# Tuning a minibinder against a Blastopirellula DNA protection protein

The binder covers a largely helical surface of DNA protection during starvation protein 1 from Blastopirellula, where small alanine side chains, several lysines and an exposed loop lie close together.

Target sequence: MTDHGAVKELGKLLADFAVFYQKLRGYHWNVVGKDFFPLHAKFEELYVAAAESIDEIAERIRGLGGNPPCTLAEFLKLTTLVEDNSQASAEAMVANLHADMGKLNDHVKKVHTHAEEIGDTGTVIILEDFIVSLEKERWMLSSYLQT

Starting minibinder, 75 residues: SPNQEIIEILQSQIAALLERLANAEDPEEAELIIDAIIDDADEIVFFEEAEANEDGGEGEGGAGAALLRRRHHHQ

Predicted complex (target, then binder):
Amino acid sequence: MTDHGAVKELGKLLADFAVFYQKLRGYHWNVVGKDFFPLHAKFEELYVAAAESIDEIAERIRGLGGNPPCTLAEFLKLTTLVEDNSQASAEAMVANLHADMGKLNDHVKKVHTHAEEIGDTGTVIILEDFIVSLEKERWMLSSYLQT
Amino acid sequence: SPNQEIIEILQSQIAALLERLANAEDPEEAELIIDAIIDDADEIVFFEEAEANEDGGEGEGGAGAALLRRRHHHQ
Repeated sequence: MTDHGAVKELGKLLADFAVFYQKLRGYHWNVVGKDFFPLHAKFEELYVAAAESIDEIAERIRGLGGNPPCTLAEFLKLTTLVEDNSQASAEAMVANLHADMGKLNDHVKKVHTHAEEIGDTGTVIILEDFIVSLEKERWMLSSYLQT
Repeated sequence: SPNQEIIEILQSQIAALLERLANAEDPEEAELIIDAIIDDADEIVFFEEAEANEDGGEGEGGAGAALLRRRHHHQ
């Protein structure tokens, strides 16, 4: 049974990654303070990885015969992440990203469960890689926060 | 304090998500928003506990923690 649920669920996940991506870029531009050099570099590393994940999700949707959402308005409508236009401290930026990665990981796991149920092996493989990466990066952010 | 700034940002996210939840049109959207709210609330509890242990017991009130325990009402 081909169901639009897998394509639809991947579209919502794509929107979360797109907003996460832009949030990382904003933090990369705006971080200040004693930890500028490592955080400036780390935020760039993370948004490069997020861009790769975005491309992979969008192309998986195409591979399943669907059409990915592809405008900023659609991303903002679908996402459960909250944009940040504040002048957050460097520590608050990292904590916000740590929370976002928790949301992303939980969302990925939900889509992963559905993909397994419907036998969508290609989606399962992609999402398992995301889970490992998100948990590793979240541990690194926790180490910065000393949590 | 740094932990209080973090807590306030997460509280603002929860407020925004609650507005989204009130306007959610389908059950899948609502479920994702609820999960995101719970994730933010879990993060707040963690930073509240870290601050209380570090500073010797600053009380922040516990209304959010009570809400979280309903979902984790173990099986």

All structures and binding effects here are computed, and none is measured. Mutations always refer to the binder, whose two contacting helices we call helix 1 and helix 2. Each variant is built on and compared with the current lead, initially the starting design.

## Variant 1

Glu5→Asp/Ile6→Arg alters the start of helix 1. Glu5 hydrogen-bonds to target Ser89 and rests on Ala92, while Ile6 covers target Ala92 and Ala95.

The variant is classified as affinity-reducing in the prediction, and no reliable pose emerges. Aspartate may be too short for the serine, or arginine too polar for the alanines.

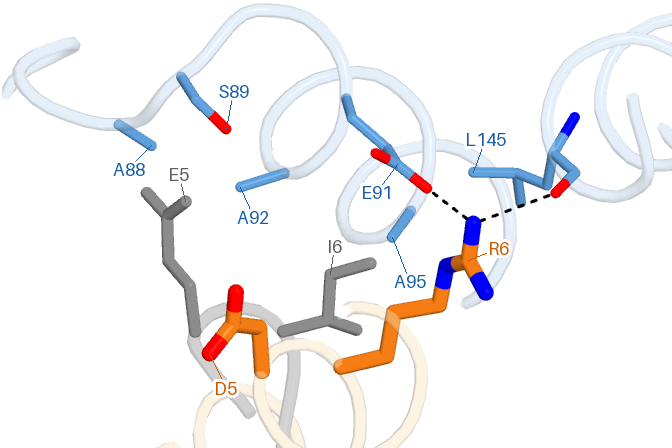
Ile6→Arg and Glu5→Asp near target Ser89, Ala92 and Ala95, with old side chains gray, new ones orange and target residues blue. Throughout, dashed lines are the polar contacts of just the one model drawn; the description keeps to bonds found in a majority of the models.

## Variant 2

Glu31→Thr/Leu32→Thr/Glu43→Tyr changes helix 2. Glu31 forms a salt bridge with target Lys110, and Leu32 lies against His107 and Lys110. Glu43 hydrogen-bonds to target His98, touches Ala99 and pairs with Arg138.

With these mutations, affinity will probably decrease. The binder's placement becomes uncertain, though two threonines, which suit helices poorly, may contribute.

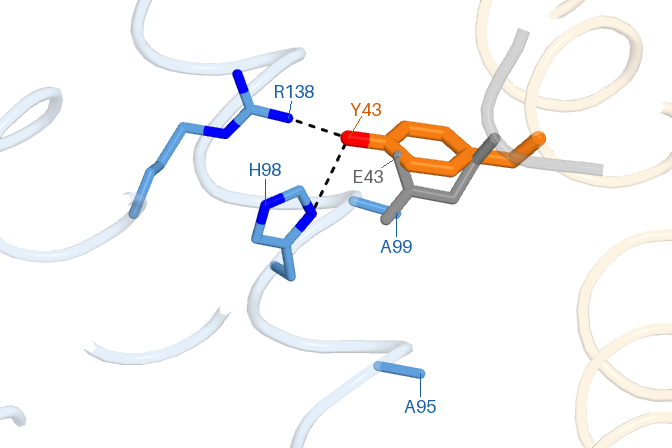
Glu43→Tyr beside target His98, Ala99 and Arg138.

## Variant 3

Asp26→Ser/Glu29→Asn/Asp35→Ala removes three acids. Asp26, in the loop between the helices, pairs with target Lys12, which Glu29 only grazes. Asp35 pairs with target Lys110.

The modelled complex stays about as stable as before, and the lead is unchanged. Both salt bridges go, but Asn29 hydrogen-bonds to Lys12 and binder Arg20 reaches the backbone of target Leu81, perhaps compensating.

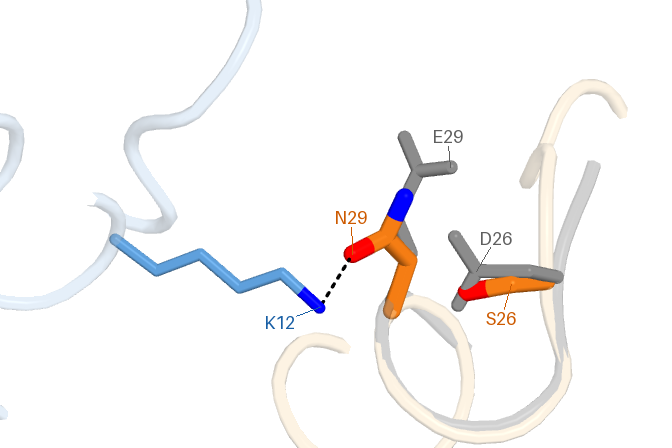
Asp26→Ser and Glu29→Asn near target Lys12.

## Variant 4

Leu17→Lys/Glu28→Trp/Phe47→Ala touches both helices. Leu17 sits on target Thr80 and Val82, Glu28 pairs with target Lys12 near the like-charged Glu9, and Phe47 covers target Ala95.

Under this variant, interaction is predicted to be disfavoured. There is no dependable pose to inspect, but putting a charge on the nonpolar Val82 contact is one plausible cost.

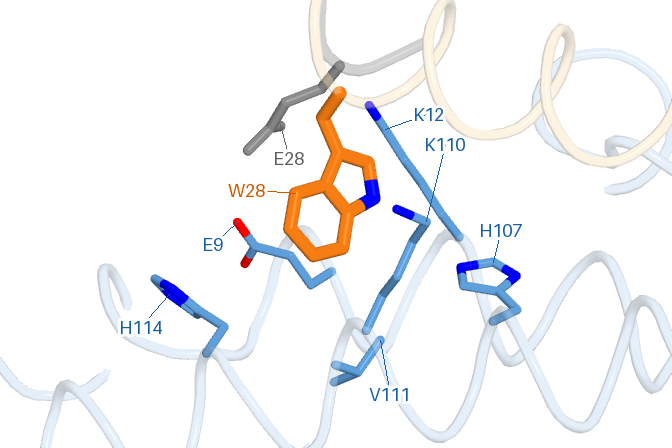
Glu28→Trp near target Glu9, Lys12 and His107.

## Variant 5

In Gln13→Lys/Asp35→Glu, the original glutamine leans on target Val82 and hydrogen-bonds to Asn96 and Lys103. Asp35 pairs with target Lys110.

The computed classification is affinity-reducing, with the binding arrangement unresolved. A lysine at position 13 may be repelled by target Lys103, although the longer acid could also matter.

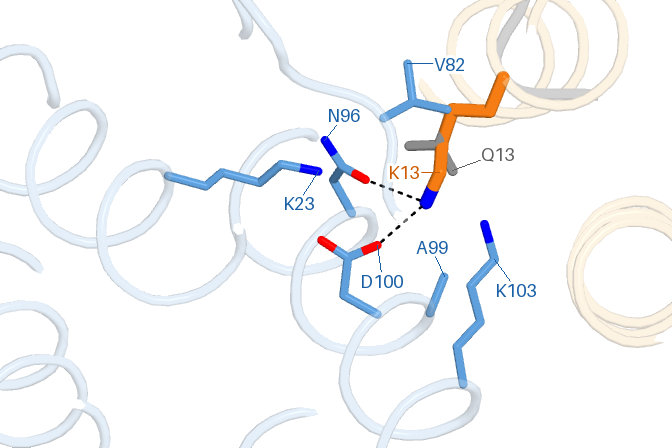
Gln13→Lys among target Val82, Asn96 and Lys103.

## Variant 6

Leu17→Phe/Leu32→Ile keeps both sites hydrophobic. Leu17 contacts target Thr80 and Val82, and Leu32 contacts target His107 and Lys110.

Given these swaps, affinity is expected to fall. The binder finds no convincing position, suggesting that shape matters as well as hydrophobicity at one or both sites.

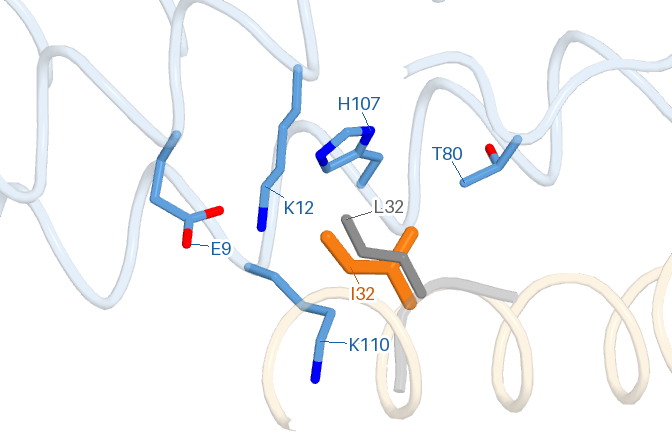
Leu32→Ile next to target His107 and Lys110.

## Variant 7

Arg20→Pro/Glu43→Leu replaces two charged residues. Arg20 hydrogen-bonds to the backbone of target Thr79, while Glu43 engages target His98, Ala99 and Arg138.

Owing to the pair, the predicted complex weakens and its geometry becomes uncertain. Proline cannot donate a hydrogen bond and may also distort helix 1.

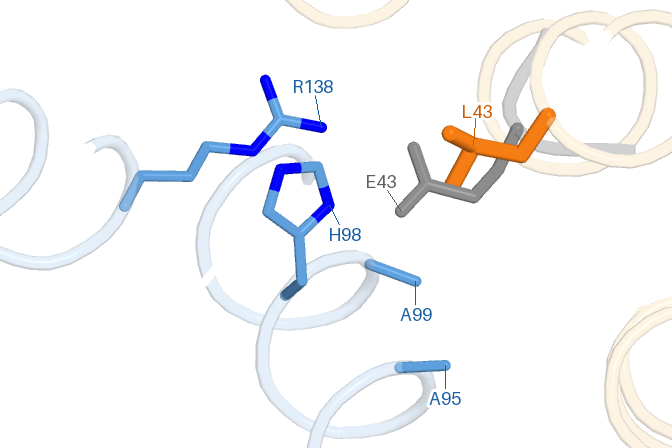
Glu43→Leu facing target His98, Ala99 and Arg138.

## Variant 8

Leu32→Thr/Ile33→Asp/Asp39→Tyr lies within helix 2. Leu32 rests on target His107 and Lys110, Ile33 brushes target Thr80, and Asp39 meets target Lys103 close to the like-charged Asp106.

Binding is computed to be disfavoured, without a trustworthy pose. Making two neighbouring hydrophobic positions polar may loosen the interface or the binder's own fold.

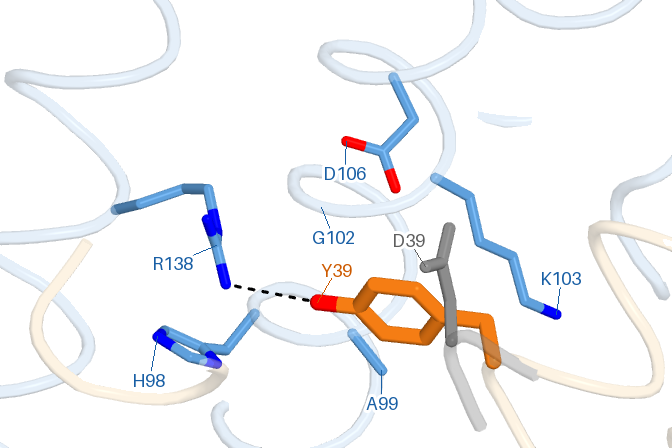
Asp39→Tyr near target Gly102, Lys103 and Asp106.

## Variant 9

Asp40→Asn/Phe47→Tyr makes two conservative changes. Asp40 forms a salt bridge with target Lys103, and Phe47 lies on target Ala95.

The prediction classes this as affinity-neutral, so the lead stands. Asn40 hydrogen-bonds to Lys103, and Tyr47 skims Ala95 and target Leu145. A neutral partner appears sufficient for this lysine.

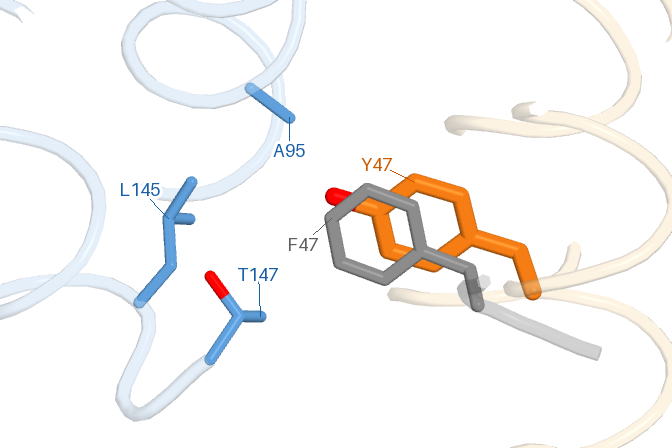
Phe47→Tyr near target Ala95, Leu145 and Thr147.

## Variant 10

Ile9→Leu/Arg20→Lys adjusts helix 1. Ile9 only grazes target Ala88, Ala92 and Asn96, while Arg20 bonds to the backbone of target Thr79.

With this pair, affinity will probably increase, and the variant becomes the current lead. Leu9 settles against Asn96, binder Ile6 adds contact with target Glu91, and Lys20 hydrogen-bonds to the backbone of target Leu76, Lys77 and Thr79. Its compact amino group likely suits the carbonyls where that target helix ends, though either mutation could drive the gain.

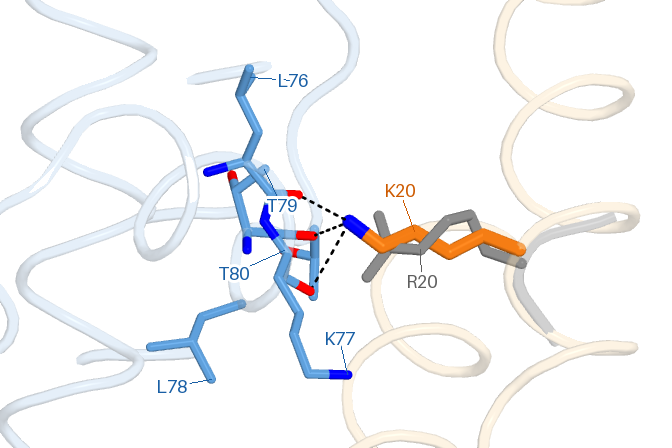
Arg20→Lys beside target Leu76, Lys77 and Thr79.

## Variant 11

In Leu18→Glu/Glu29→Asp/Asp40→Thr, Leu18 starts with no lasting target contact. Glu29 brushes target Lys12 and Lys77, and Asp40 pairs with target Lys103.

The modelled complex strengthens, making this the current lead. Asp29 forms a salt bridge with Lys12, Thr40 hydrogen-bonds to Lys103, and Glu18 stays off the interface. The new bridge may help, despite some lost packing at target His98 and Leu145, but the three effects cannot be separated.

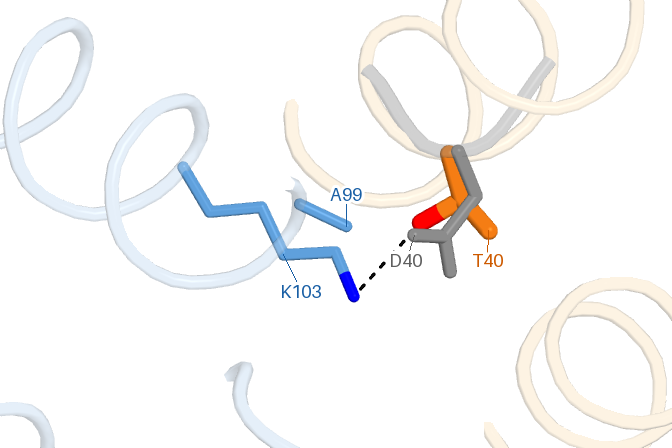
Asp40→Thr near target Ala99 and Lys103.

## Variant 12

Leu17→Asn/Lys20→Ile changes the residues facing the target loop. Leu17 covers target Thr80 and Val82, and Lys20 bonds to the backbone of target Leu76, Lys77 and Thr79.

Here interaction is predicted to be strongly disfavoured. Asn17 hydrogen-bonds to the Thr80 backbone, but Ile20 makes no stable contact. The new bond apparently cannot replace both the leucine's packing and the lysine's anchoring.

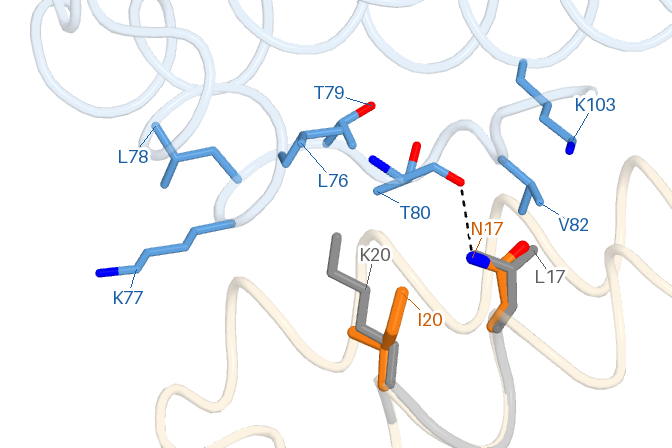
Leu17→Asn and Lys20→Ile along target Leu76, Lys77, Thr79, Thr80 and Val82.

## Variant 13

Leu17→Tyr/Ala36→Val/Glu43→Asn spans both helices. Leu17 rests on target Thr80 and Val82, Ala36 abuts target Lys103, and Glu43 contacts target His98, Ala99 and Arg138.

The computed classification is strongly affinity-reducing, and no credible pose results. Extra bulk at position 17 or 36 may crowd the interface.

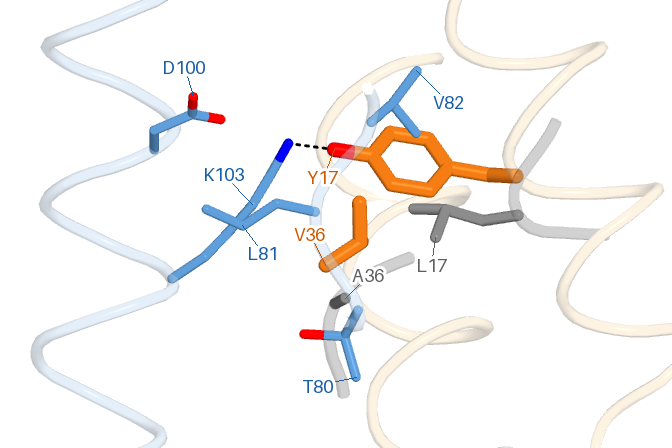
Leu17→Tyr and Ala36→Val near target Thr80, Val82 and Lys103.

## Variant 14

Glu28→Leu/Glu43→Ala removes two acids from helix 2. Glu28 pairs with target Lys12 near Glu9, and Glu43 bonds to target His98 and Arg138.

After both changes, affinity is expected to stay put, and the lead is retained. Leu28 lies against target Lys8 and Lys12, while Ala43 just reaches target Ala99. Glu43's bonds therefore seem dispensable, unless the leucine offsets their loss.

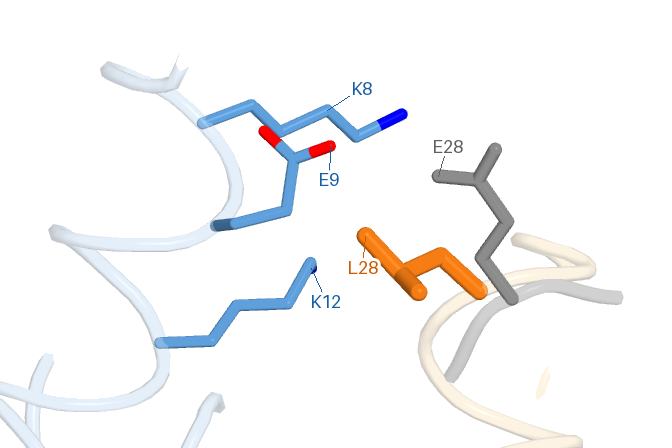
Glu28→Leu beside target Lys8, Glu9 and Lys12.

## Variant 15

In Leu10→His/Phe46→Thr, Leu10 initially brushes target Asn96 and Ala99, and Phe46 rests on target Thr147.

The predicted complex weakens. His10 makes only glancing contacts, Thr46 still meets Thr147, and binder Glu31 loses its packing on target Lys110. These small shifts do not clearly explain the decline.

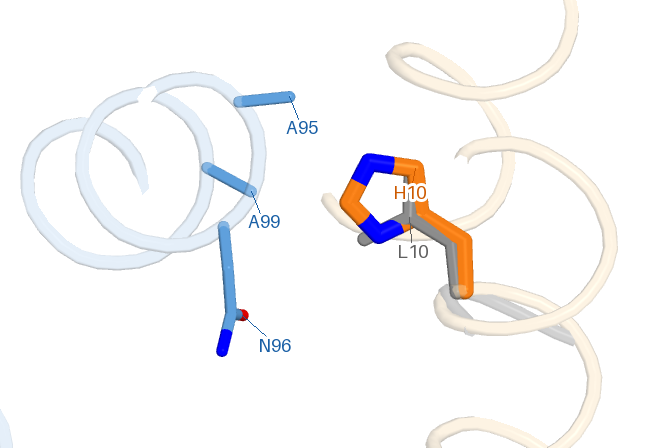
Leu10→His near target Ala95, Asn96 and Ala99.

## Variant 16

Asp26→Glu/Asp39→Met/Glu43→Pro changes the connecting loop and helix 2. In the lead, Asp26 grazes target Lys8 and Lys12, Asp39 sits near target Asp106, and Glu43 bonds to target His98 and Arg138.

Modelled binding is essentially unaffected, and the lead stays. Met39 lies across target Gly102, Lys103 and Asp106, Glu26 loses touch, and Pro43 skims target Ala99. The methionine's packing may balance losses that include binder Glu31's bridge to target Lys110.

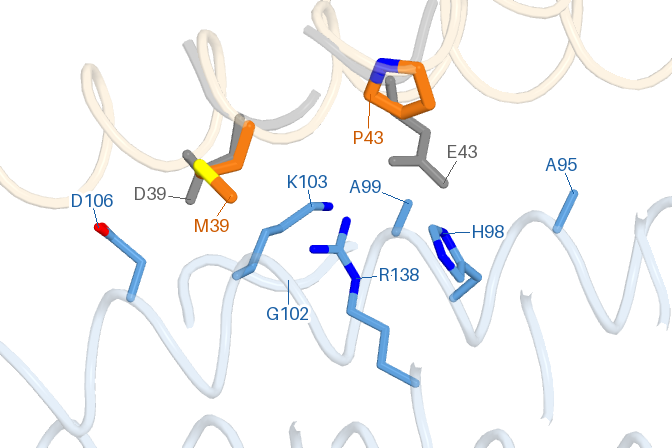
Asp39→Met and Glu43→Pro near target His98, Ala99, Gly102, Lys103 and Asp106.

## Variant 17

In Gln13→Asn/Phe47→Tyr, Gln13 starts against target Val82, hydrogen-bonded to Asn96 and Lys103. Phe47 covers target Ala95.

The prediction classes this as affinity-enhancing, and it becomes the current lead. Asn13 keeps Val82 and Asn96 but releases Lys103, Tyr47 rests on target Thr147, and binder Leu9 gains target Ala92. The shorter amide may let helix 1 sit closer. Tyr47 brought no net gain in variant 9, but its companions differed, so credit remains uncertain.

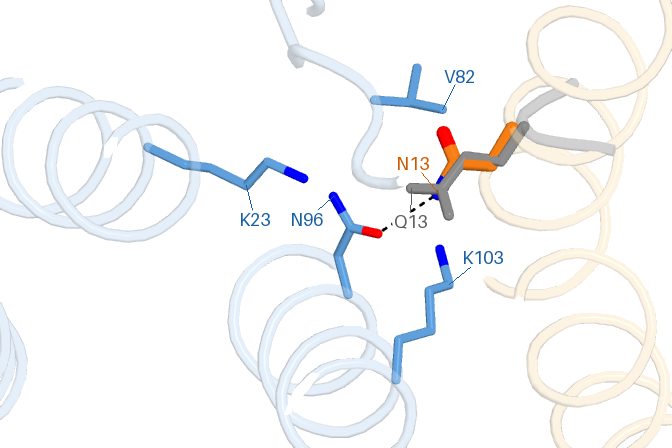
Gln13→Asn among target Val82, Asn96 and Lys103.

## Variant 18

Leu9→Gly/Asn13→Arg alters adjacent turns of helix 1. Leu9 covers target Ala92 and Asn96, while Asn13 touches target Val82 and hydrogen-bonds to Asn96.

With these mutations, affinity will probably drop sharply, and the pose is no longer well defined. Glycine removes a packing side chain, and arginine, like lysine in variant 5, may bring unwelcome charge near target Lys103.

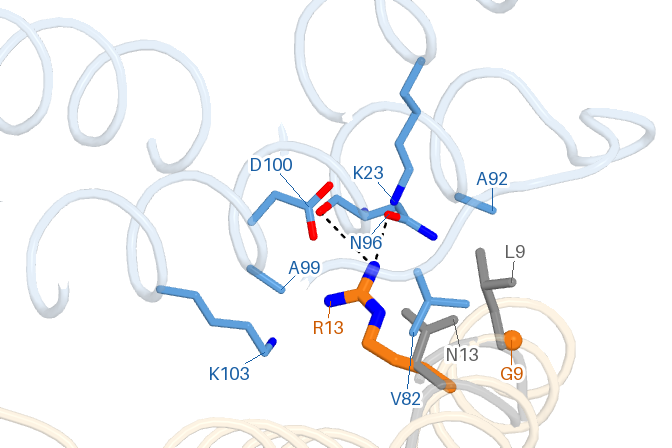
Asn13→Arg and Leu9→Gly near target Val82, Ala92, Asn96 and Lys103.

## Variant 19

Leu9→Phe/Asp29→Tyr introduces two aromatic rings. Leu9 lies on target Ala92 and Asn96, and Asp29 pairs with target Lys12.

The computed complex weakens greatly. Phe9 contacts target Asp84 and Asn96. Tyr29 rests on target Leu78 and hydrogen-bonds to the backbone of Lys77 and Thr79, both of which binder Lys20 loses. The tyrosine may be displacing a better partner, although Phe9 could share the cost.

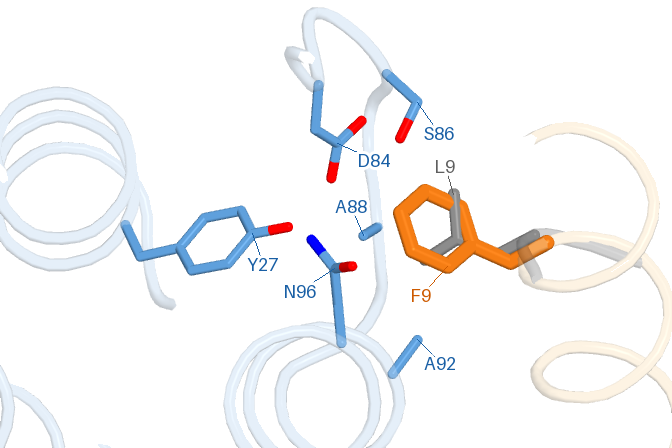
Leu9→Phe near target Asp84, Ala92 and Asn96.

## The resulting design

Variant 17 is the best overall, with a confidently modelled interface and far better predicted binding than the start. It carries Ile9→Leu/Gln13→Asn/Leu18→Glu/Arg20→Lys/Glu29→Asp/Asp40→Thr/Phe47→Tyr.

Final sequence: SPNQEIIELLQSNIAALEEKLANAEDPEDAELIIDAIIDTADEIVFYEEAEANEDGGEGEGGAGAALLRRRHHHQ

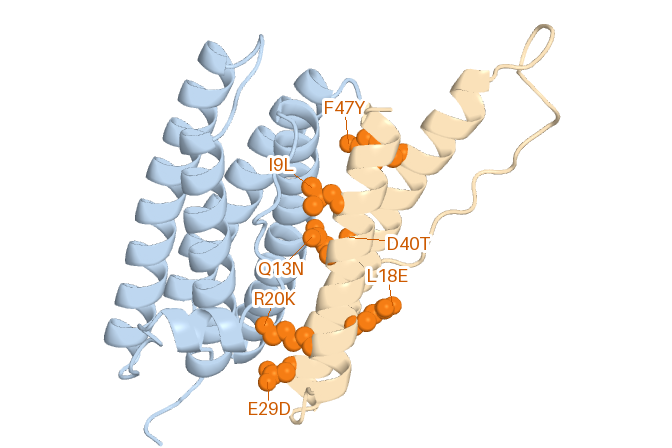
The whole final complex, with the target pale blue, the binder pale orange and side chains that differ from the start as orange spheres.

## What this target wants

On helix 1, the predictions favour medium-sized aliphatic side chains: Ile6 and Leu9 over the surface around target Ala92, and Leu17 on target Thr80 and Val82. Polar partners complete this face, with Glu5 bonding to target Ser89, a small neutral Asn13 to target Asn96, and Lys20 to the backbone of target Leu76, Lys77 and Thr79.

On helix 2, they favour Asp29 near target Lys12, Leu32 against target His107 and Lys110, and a small Ala36 and hydrogen-bonding Thr40 beside target Lys103. Aromatic residues at 46 and 47 cover target Thr147. The acids at binder positions 26, 28, 35, 39 and 43 appear more negotiable.

The predictions argue against positive charge at binder position 13, glycine or phenylalanine at 9, replacing Leu17 or Leu32, and removing or crowding Lys20. Because every variant combines mutations, these preferences remain inferences.